A tryptophan on one of the target's helices stands out in this binding site, with arginines and small side chains nearby. The target is a STAS domain-containing protein, and an 86-residue minibinder meets its helices with several strands and loops.

Target sequence: MLSHTLEHGVLVITVDQDPGIDGRATLTTQITNLVDAHRPAPVVIVLTERADGHAAVSAVLRAHQWCGRLDVLMSVVTHSAPTRRLLENNADSSGPRLVVHARVDTAISTAFTAAV

Starting design: MIRVYYNGKLAGPEVDLKDMKYLYPERPSIFVELPDRVAVEIDYLEDKKELVINFYDGNKVKSVRIKNVEDKGVTVKFDDIEVIVE

Folding the sequences together gives this model.
């Protein structure tokens, strides 16, 4: 369902399979566990074309909400304008802002710079 | 009516299926956040008359799908969490 790597101290999580409504909680938990295990590394979540539907977006939004308590910078990469709008319109605003990029390399470099 | 209990105590809003609001993105849902990374997320699949209940307890997760939810009551338990649909 997902894979991860560290690039320049940035945790990059790639979601390349749609979890569906039944797998959404598992995806949320997997993301949250990875983020917690790699604190304080900033996080970039890549949603591929195969996994940018409503279930994956919902899982990312929940993980972002929970990870806001960890004070970890979290960004999402998607090439889909509709998916970007769903993320930006529905992201939790009470904690750190969820940042959305179109390109992975931009997301990584921005996350690396912001981490100081 | 959906009720969530944690350690035997009512822990969230009491919500009728008809009154569930769209939280995000695609269907009516309830999210009840509890201490220590414990939570319950309940999605109502209106077109199917089904609920999907996601239980979170630290690193553990359980998903339960309830069919024909408008026809009869159901109780679902996971660890210290109890969800009653009636």
């Amino acid at each position: 369902m997902l894979s991860h790597t560290l690039e320049h101290g940035v945790l990059v999580i790639t979601v390349d399979q749609d979890p569906g409504i039944d797998g959404r909680a598992t995806l949320t938990t997997q993301i949250t566990n990875l983020v917690d295990a790699h604190r304080p590394a900033p996080v970039v979540i890549v949603l591929t074309e195969r996994a940018d539907g409503h279930a994956a977006v919902s899982a990312v939004l929940r993980a972002h909400q929970w990870c806001g308590r960890l004070d970890v910078l979290m960004s999402v990469v998607t090439h889909s304008a509709p998916t970007r709008r769903l993320l930006e319109n529905n992201a939790d605003s009470s904690g750190p802002r969820l940042v959305v990029h179109a390109r992975v390399d931009t997301a990584i470099s921005t996350a690396f710079t912001a981490a100081v | 009516m959906i009720r969530v209990y944690y350690n035997g105590k009512l822990a969230g809003p009491e919500v009728d299926l008809k009154d569930m609001k769209y939280l995000y993105p695609e269907r009516p849902s309830i999210f009840v956040e509890l201490p220590d990374r414990v939570a319950v997320e309940i999605d109502y699949l209106e077109d199917k008359k089904e609920l999907v209940i996601n239980f979170y307890d630290g690193n553990k997760v359980k998903s339960v799908r309830i069919k024909n939810v408008e026809d009869k009551g159901v109780t679902v338990k996971f660890d210290d969490i109890e969800v009653i649909v009636e």

The tryptophan is target W66, and at the start binder residues F31, A39 and Y56 all rest against it. Acidic binder side chains pair with target R24, R62 and R69, while a binder loop reaches toward target H54 and S58. Every structure and effect described here comes from a predictive model, and no binding has been measured.

## Design 1: Y56F

Binder Y56, on strand 4, lies against target A25, T28 and W66, and the edit removes only its hydroxyl. The design is predicted to bind more weakly than the start, and no reliable pose emerges. The ring alone is apparently not enough, although the starting contacts show no hydrogen bond to explain why.

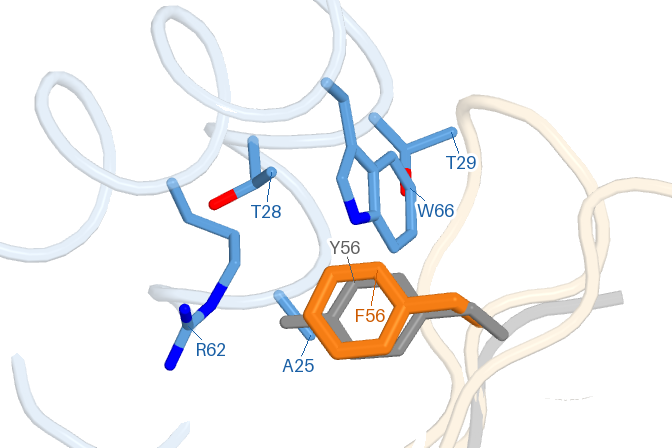
Y56F, laid onto the earlier pose, near target A25, T28 and W66, with the old side chain gray, the new one orange and target residues blue. Dashes in these pictures mark polar contacts in a single prediction; only those that persist from model to model count as bonds in the text.

## Design 2: Y24Q

Glutamine replaces binder Y24, a loop residue touching target S58, L61, L86 and N90. This is a poorer predicted binder than the start, and its placement is uncertain. A slim, polar side chain probably covers the two target leucines less well than a ring does.

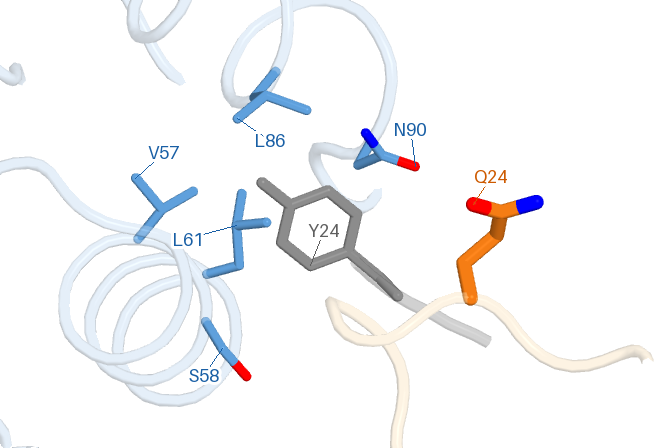
Y24Q, laid onto the earlier pose, with target S58, L61, L86 and N90.

## Design 3: D43P

Binder D43, on strand 3, touches target I21 and forms a salt bridge with target R24. With proline there, the design underperforms the start in silico and cannot be placed with confidence. Proline lacks both the charge and a backbone NH, so it may disturb the strand as well as remove the salt bridge.

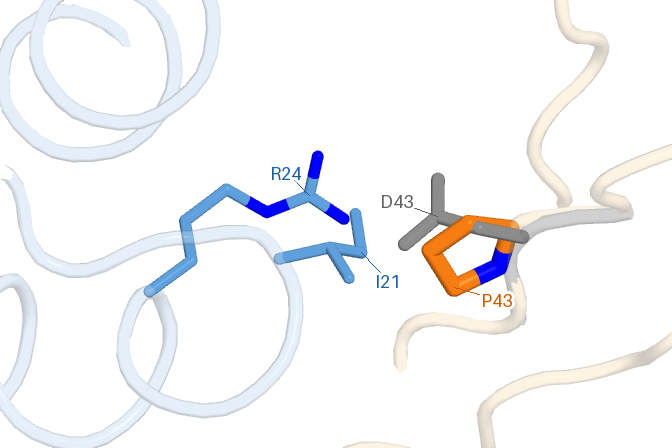
D43P, laid onto the earlier pose, with target I21 and R24.

## Design 4: R27M+V61Y

In the binder, loop residue R27 grazes target I21, and V61 on strand 5 rests on target A25. Changing them to methionine and tyrosine is expected to reduce affinity relative to the start. No dependable pose results. Tyrosine may be too bulky opposite the target helix, but its effect cannot be separated from the loss of the arginine.

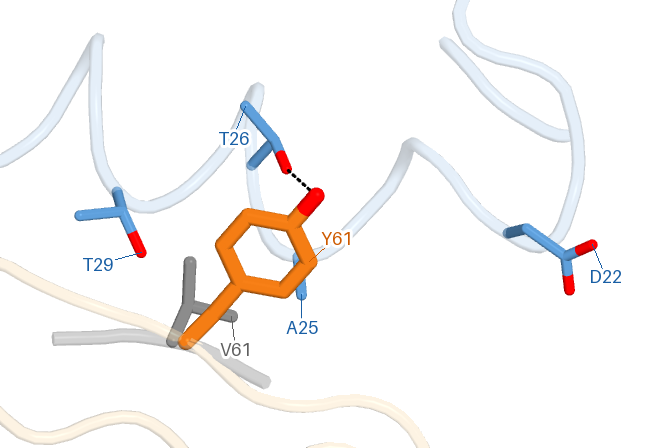
V61Y with target D22, A25, T26 and T29.

## Design 5: P25L+E26I

Two neighbouring binder loop residues change: P25, in faint contact with target H54 and S58, and E26, which lies against that histidine. The design is predicted to bind far more tightly than the start. It becomes the best design so far, and both edits carry forward.

Binder L25 now touches target I21. Binder I26 nestles against target H54, V57 and N90, and its backbone hydrogen-bonds to target S58. Farther away, binder E33 gains a hydrogen bond to target W66, binder R37 settles against target T32 and W66, and binder F31 leaves the tryptophan. A more hydrophobic loop, freed of a proline, plausibly seats the whole binder better, though neither edit can be credited alone.

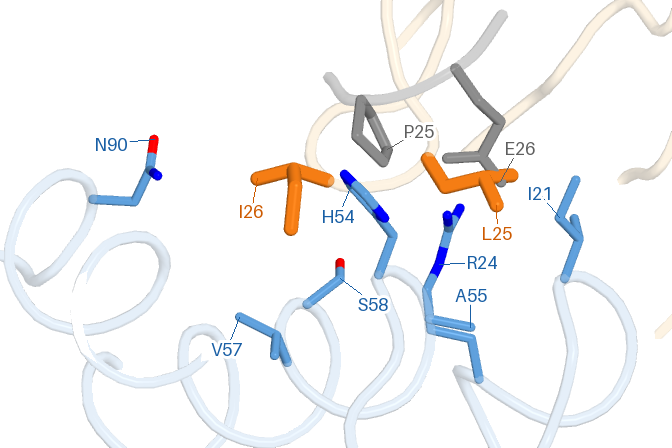
P25L+E26I, with the old binder laid onto the new pose, near target I21, H54, V57, S58 and N90.

## Design 6: I26Y+Y56K

Tyrosine replaces binder I26, which contacts target H54, V57, S58 and N90, while lysine replaces binder Y56 beside target A25, T28 and W66. The result is a much poorer predicted binder than the best design so far, with no trustworthy pose. The larger ring may crowd the loop, the lysine may cover the tryptophan's surroundings poorly, or both.

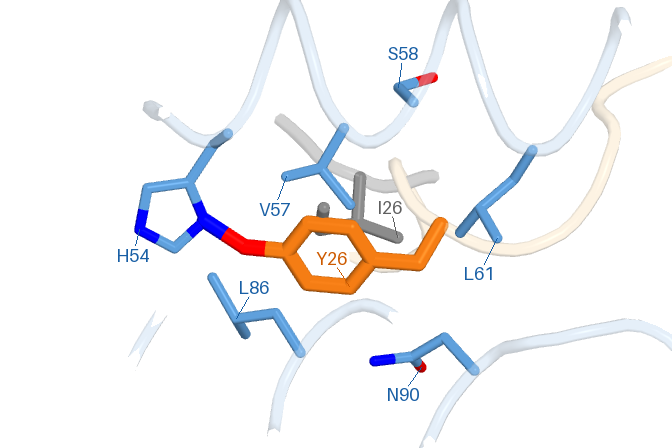
I26Y with target H54, V57, S58, L86 and N90.

## Design 7: V61A

In the best design so far, binder V61 touches target A25, T26 and T29. Trimming it to alanine is expected to enhance affinity greatly, and V61A joins P25L+E26I in the new best design so far.

Binder A61 touches only target A25. Elsewhere, binder R37 gains a salt bridge with target D36, and the backbone of binder N59 hydrogen-bonds to target N33. The smaller side chain probably lets the sheet settle closer to the helix, which would also fit the result with tyrosine here in design 4. Giving up local contacts can make room for others.

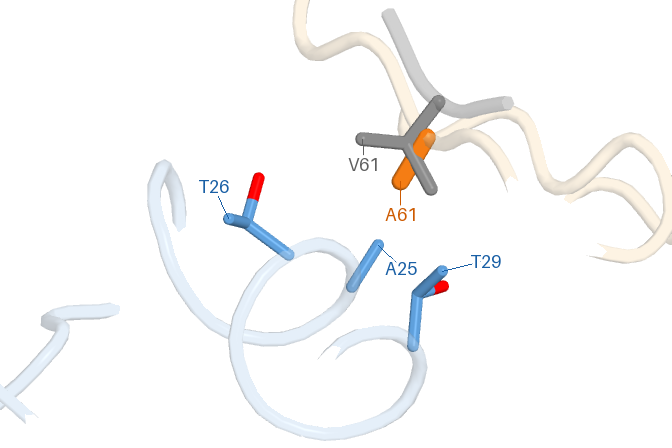
V61A with target A25, T26 and T29.

## Design 8: D43F+E70K

Binder D43, paired with target R24, becomes phenylalanine, and binder E70, a loop residue without lasting target contact, becomes lysine. In silico, this underperforms the best design so far. Binder F43 lies against target I21 and R24, but the salt bridge is gone, and binder R37 leaves target T32. The lost charge pair is a plausible cause, although this design cannot rule out E70K.

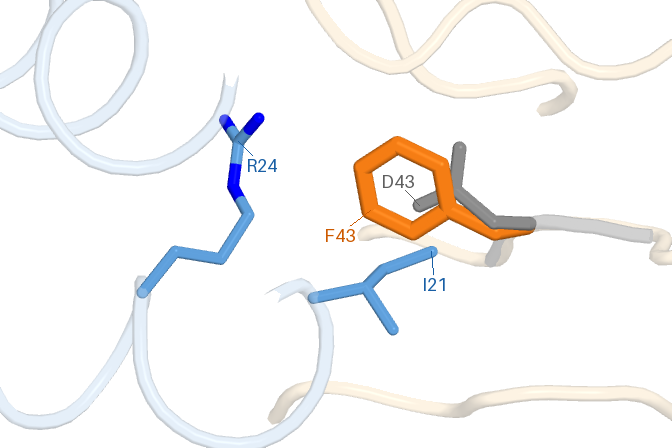
D43F with target I21 and R24.

## Design 9: F31Y

This edit adds a hydroxyl to binder F31, which sits on strand 2 against target R62. Predicted binding is far weaker than for the best design so far. The ring still meets the arginine, but binder E33 loses its hydrogen bond to target W66, and binder R37 loses contact with target T32. Accommodating the hydroxyl may unsettle these neighbours.

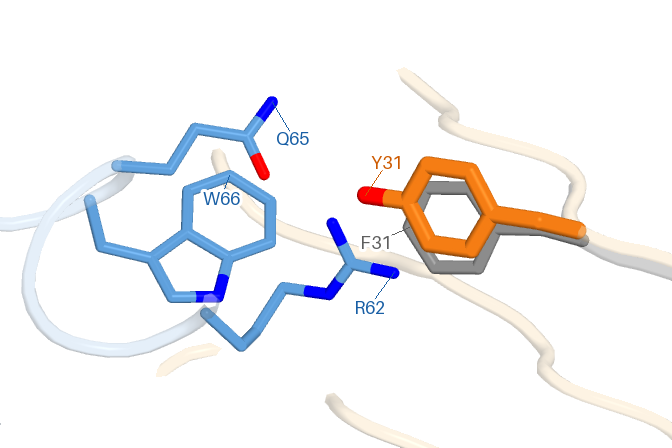
F31Y with target R62, Q65 and W66.

## Design 10: N54D

Binder N54, on strand 4, hydrogen-bonds to the backbone of target I21 and touches target A25. Aspartate here makes a much poorer predicted binder than the best design so far.

Binder D54 keeps the alanine contact and gains a salt bridge with target R24, but loses the backbone bond. Hydrogen bonds from binder I26 to target S58 and from binder S63 to the backbone of target D22 also disappear. Asparagine can donate a hydrogen bond to a backbone carbonyl and aspartate cannot, which likely outweighs the new charge pair.

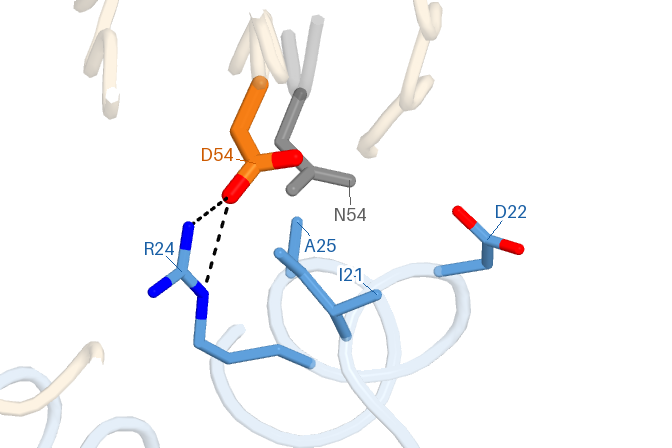
N54D with target I21, D22, R24 and A25.

## Design 11: R27K

Lysine replaces binder R27, which at this stage hydrogen-bonds from the loop to target N90. Predicted affinity is essentially unchanged, and the edit is not kept. The lysine finds no steady partner, and binder L25 slips off target H54, suggesting that neither lost contact matters much.

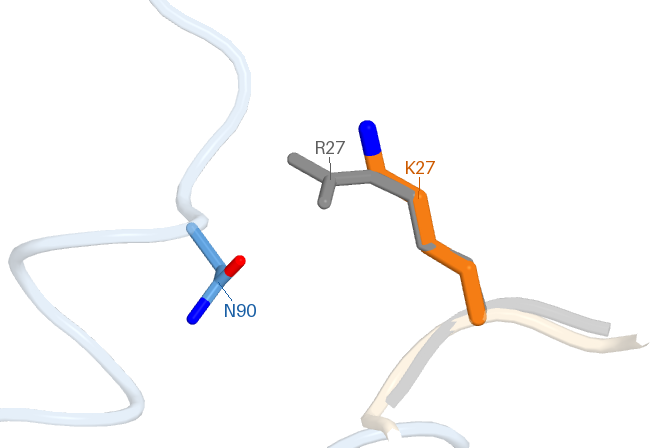
R27K with target N90.

## Design 12: F31Y+N54D

Two earlier edits are combined, at binder F31 beside target R62 and at binder N54 beside target I21 and A25. Together they are expected to reduce affinity sharply from the best design so far.

Binder Y31 adds a hydrogen bond to target W66, and binder D54 again trades its backbone bond for a salt bridge with target R24. Binder Y24 picks up target L61, R62 and N90, while binder L25 loses target H54 and binder I26 loses target V57 and S58. The new contacts apparently fail to make up for those displaced.

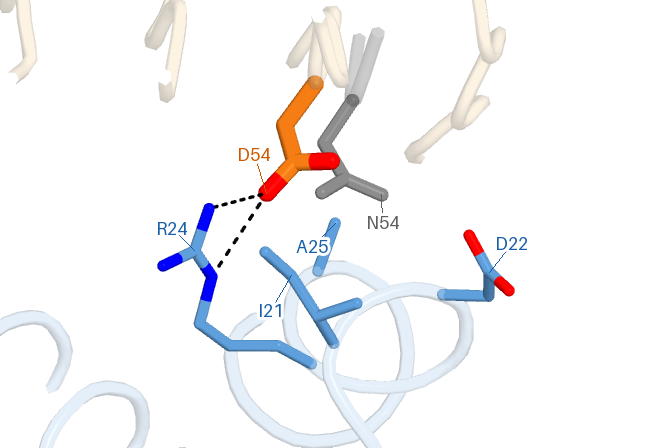
N54D with target I21, D22, R24 and A25.

## Design 13: D43F

Binder D43, the salt-bridge partner of target R24, now becomes phenylalanine with no accompanying edit. The design is predicted to bind more weakly than the best design so far. The ring touches target I21 and R24, while binder L25 and R37 lose target H54 and T32, respectively. D43F therefore suffices for the kind of setback seen in design 8. Since proline also fares poorly here, the negative charge is probably what matters.

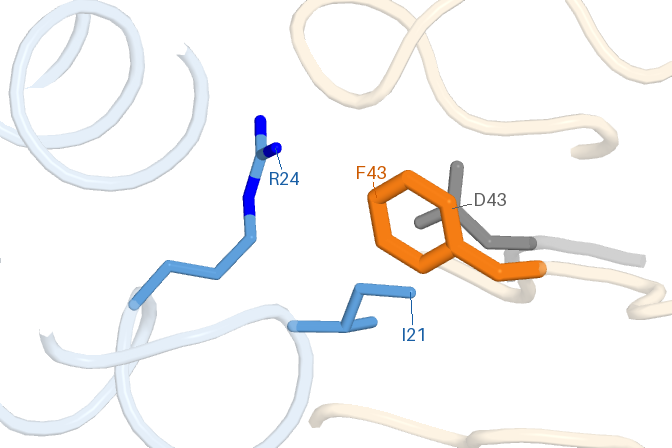
D43F with target I21 and R24.

## Design 14: F31Y+D43F

These edits alter two binder residues that face arginines: F31 rests on target R62, and D43 pairs with target R24. The design underperforms the best design so far by a wide margin in silico. Binder Y31 keeps its arginine contact and hydrogen-bonds to target W66, and binder F43 lies against target I21 and R24. However, binder A39 loses the tryptophan and binder L25 loses target H54. As in design 9, the hydroxyl may disturb the fit around the tryptophan, here on top of a missing salt bridge.

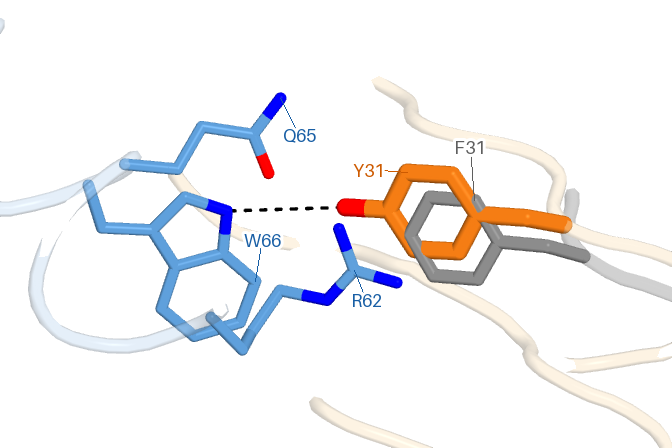
F31Y with target R62, Q65 and W66.

## Design 15: L25F+P28L

In the binder loop, L25 touches target H54 and P28 only brushes target R24. Enlarging both gives a far poorer predicted binder than the best design so far. No convincing pose is available to show why. The added bulk may not fit, or the loop may need this proline to hold its shape.

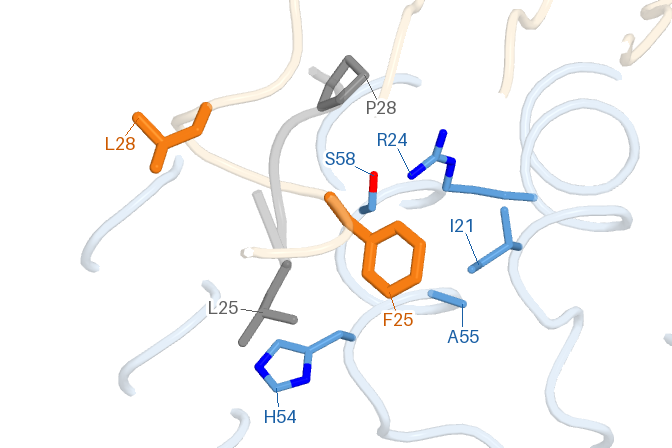
L25F+P28L with target I21, R24, H54 and S58.

## Design 16: D36P

Proline replaces binder D36, a loop residue with no consistent target contact. The design performs about as well in silico as the best design so far, which stays in place. Binder P36 skims target R69, and binder E33 gains packing against target W66. This peripheral loop seems to tolerate proline.

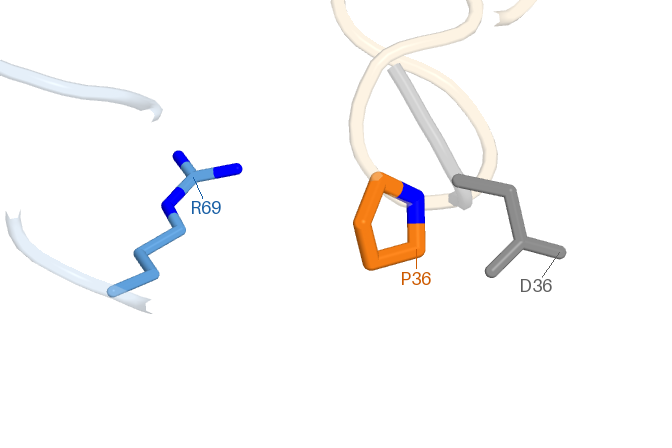
D36P with target R69.

## Design 17: D79G

Binder D79, in a loop away from the interface, becomes glycine. Expected affinity stays about level with the best design so far, and the edit is not carried forward. Neither residue makes steady contact with the target, which likely explains the indifference.

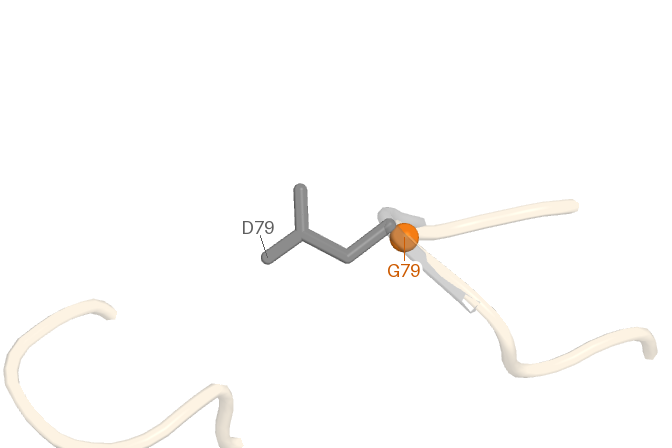
D79G, with no target residue close enough to be drawn.

## Design 18: R65K

Binder R65, on strand 5, forms a salt bridge with target D22. With lysine instead, the design is predicted to bind more weakly than the best design so far. That bridge survives, but the one between binder E41 and target R62 is lost. Arginine's longer reach and broad charged tip may help position the sheet, though the local contacts do not explain the difference.

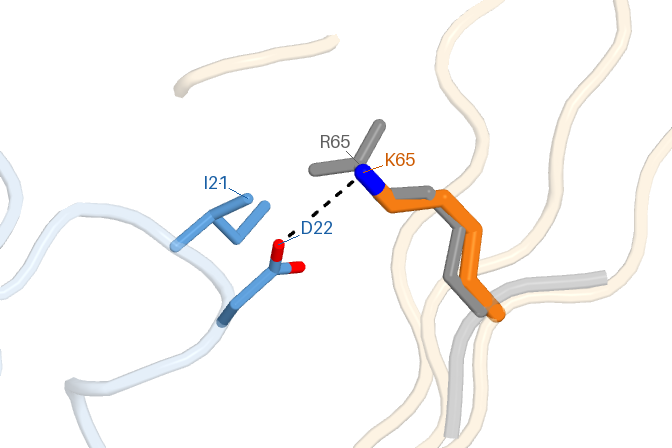
R65K with target I21 and D22.

## Design 19: L25P+Y56K

Binder L25, against target H54, reverts to proline, and binder Y56, against target A25, T28 and W66, becomes lysine. The pair is expected to reduce affinity greatly from the best design so far.

The backbone of binder P25 hydrogen-bonds to target R24, and binder K56 touches only target T29. Binder E33 loses its hydrogen bond to target W66, binder A39 leaves that tryptophan, and binder R37 leaves target T32. Losing the tyrosine could loosen this whole patch, but Y56K is never tested alone.

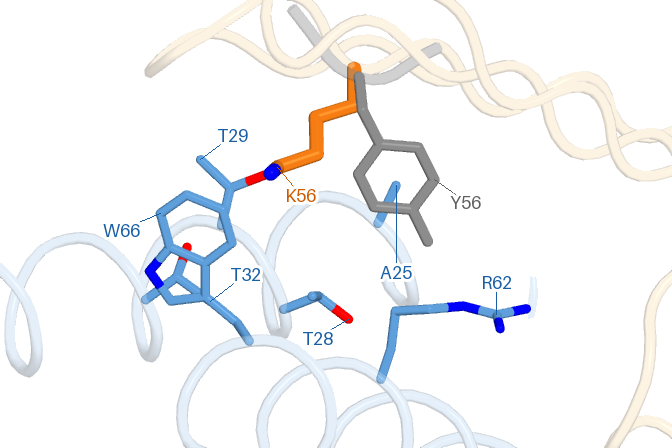
Y56K with target A25, T28, T29 and W66.

## What this target wants

The best design overall is design 7, which carries P25L+E26I+V61A. It is predicted to bind far more tightly than the start, with a confidently modelled interface.

Final sequence: MIRVYYNGKLAGPEVDLKDMKYLYLIRPSIFVELPDRVAVEIDYLEDKKELVINFYDGNKAKSVRIKNVEDKGVTVKFDDIEVIVE

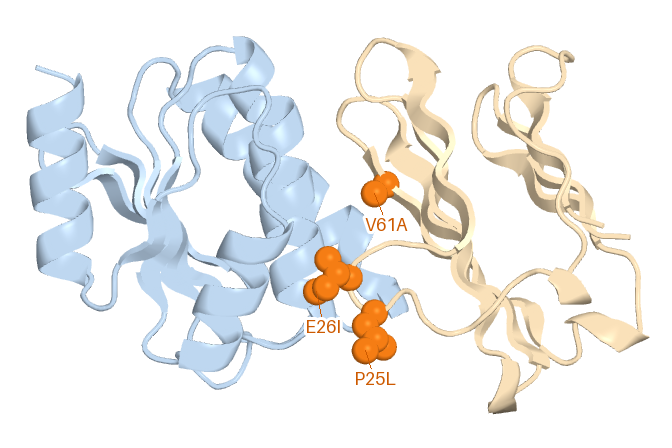
The final complex, with the target pale blue, the binder pale orange and the side chains of P25L+E26I+V61A as orange spheres.

Around target W66, the predictions favor keeping binder Y56 and F31, the latter resting on target R62. Removing the hydroxyl from the first or adding one to the second lowers predicted affinity. Binder E33, R37 and A39 also contact the tryptophan, though they are never edited.

Along the target stretch from I21 to T29, the predictions favor a small side chain at binder position 61 and a hydrogen-bond donor, asparagine, at 54. They also favor matched charges: binder D43 opposite target R24, and binder R65, in preference to lysine, opposite target D22. Binder E41, also untested, bridges target R24 and R62.

Near target H54, V57, L86 and N90, they favor the aliphatic binder pair L25 and I26, with the isoleucine making the broader contact. Binder Y24 is preferred over glutamine in the starting design, although it is not among the final contacts.

The changes to avoid, by these predictions, include trading the salt bridge at binder position 43 for aromatic packing, and trading the backbone hydrogen bond at 54 for a salt bridge. Aromatic rings at binder positions 25, 26 and 61 and lysine at 56 also look unfavorable, but appear only in paired edits. The binder edits R27K, D36P and D79G make little predicted difference.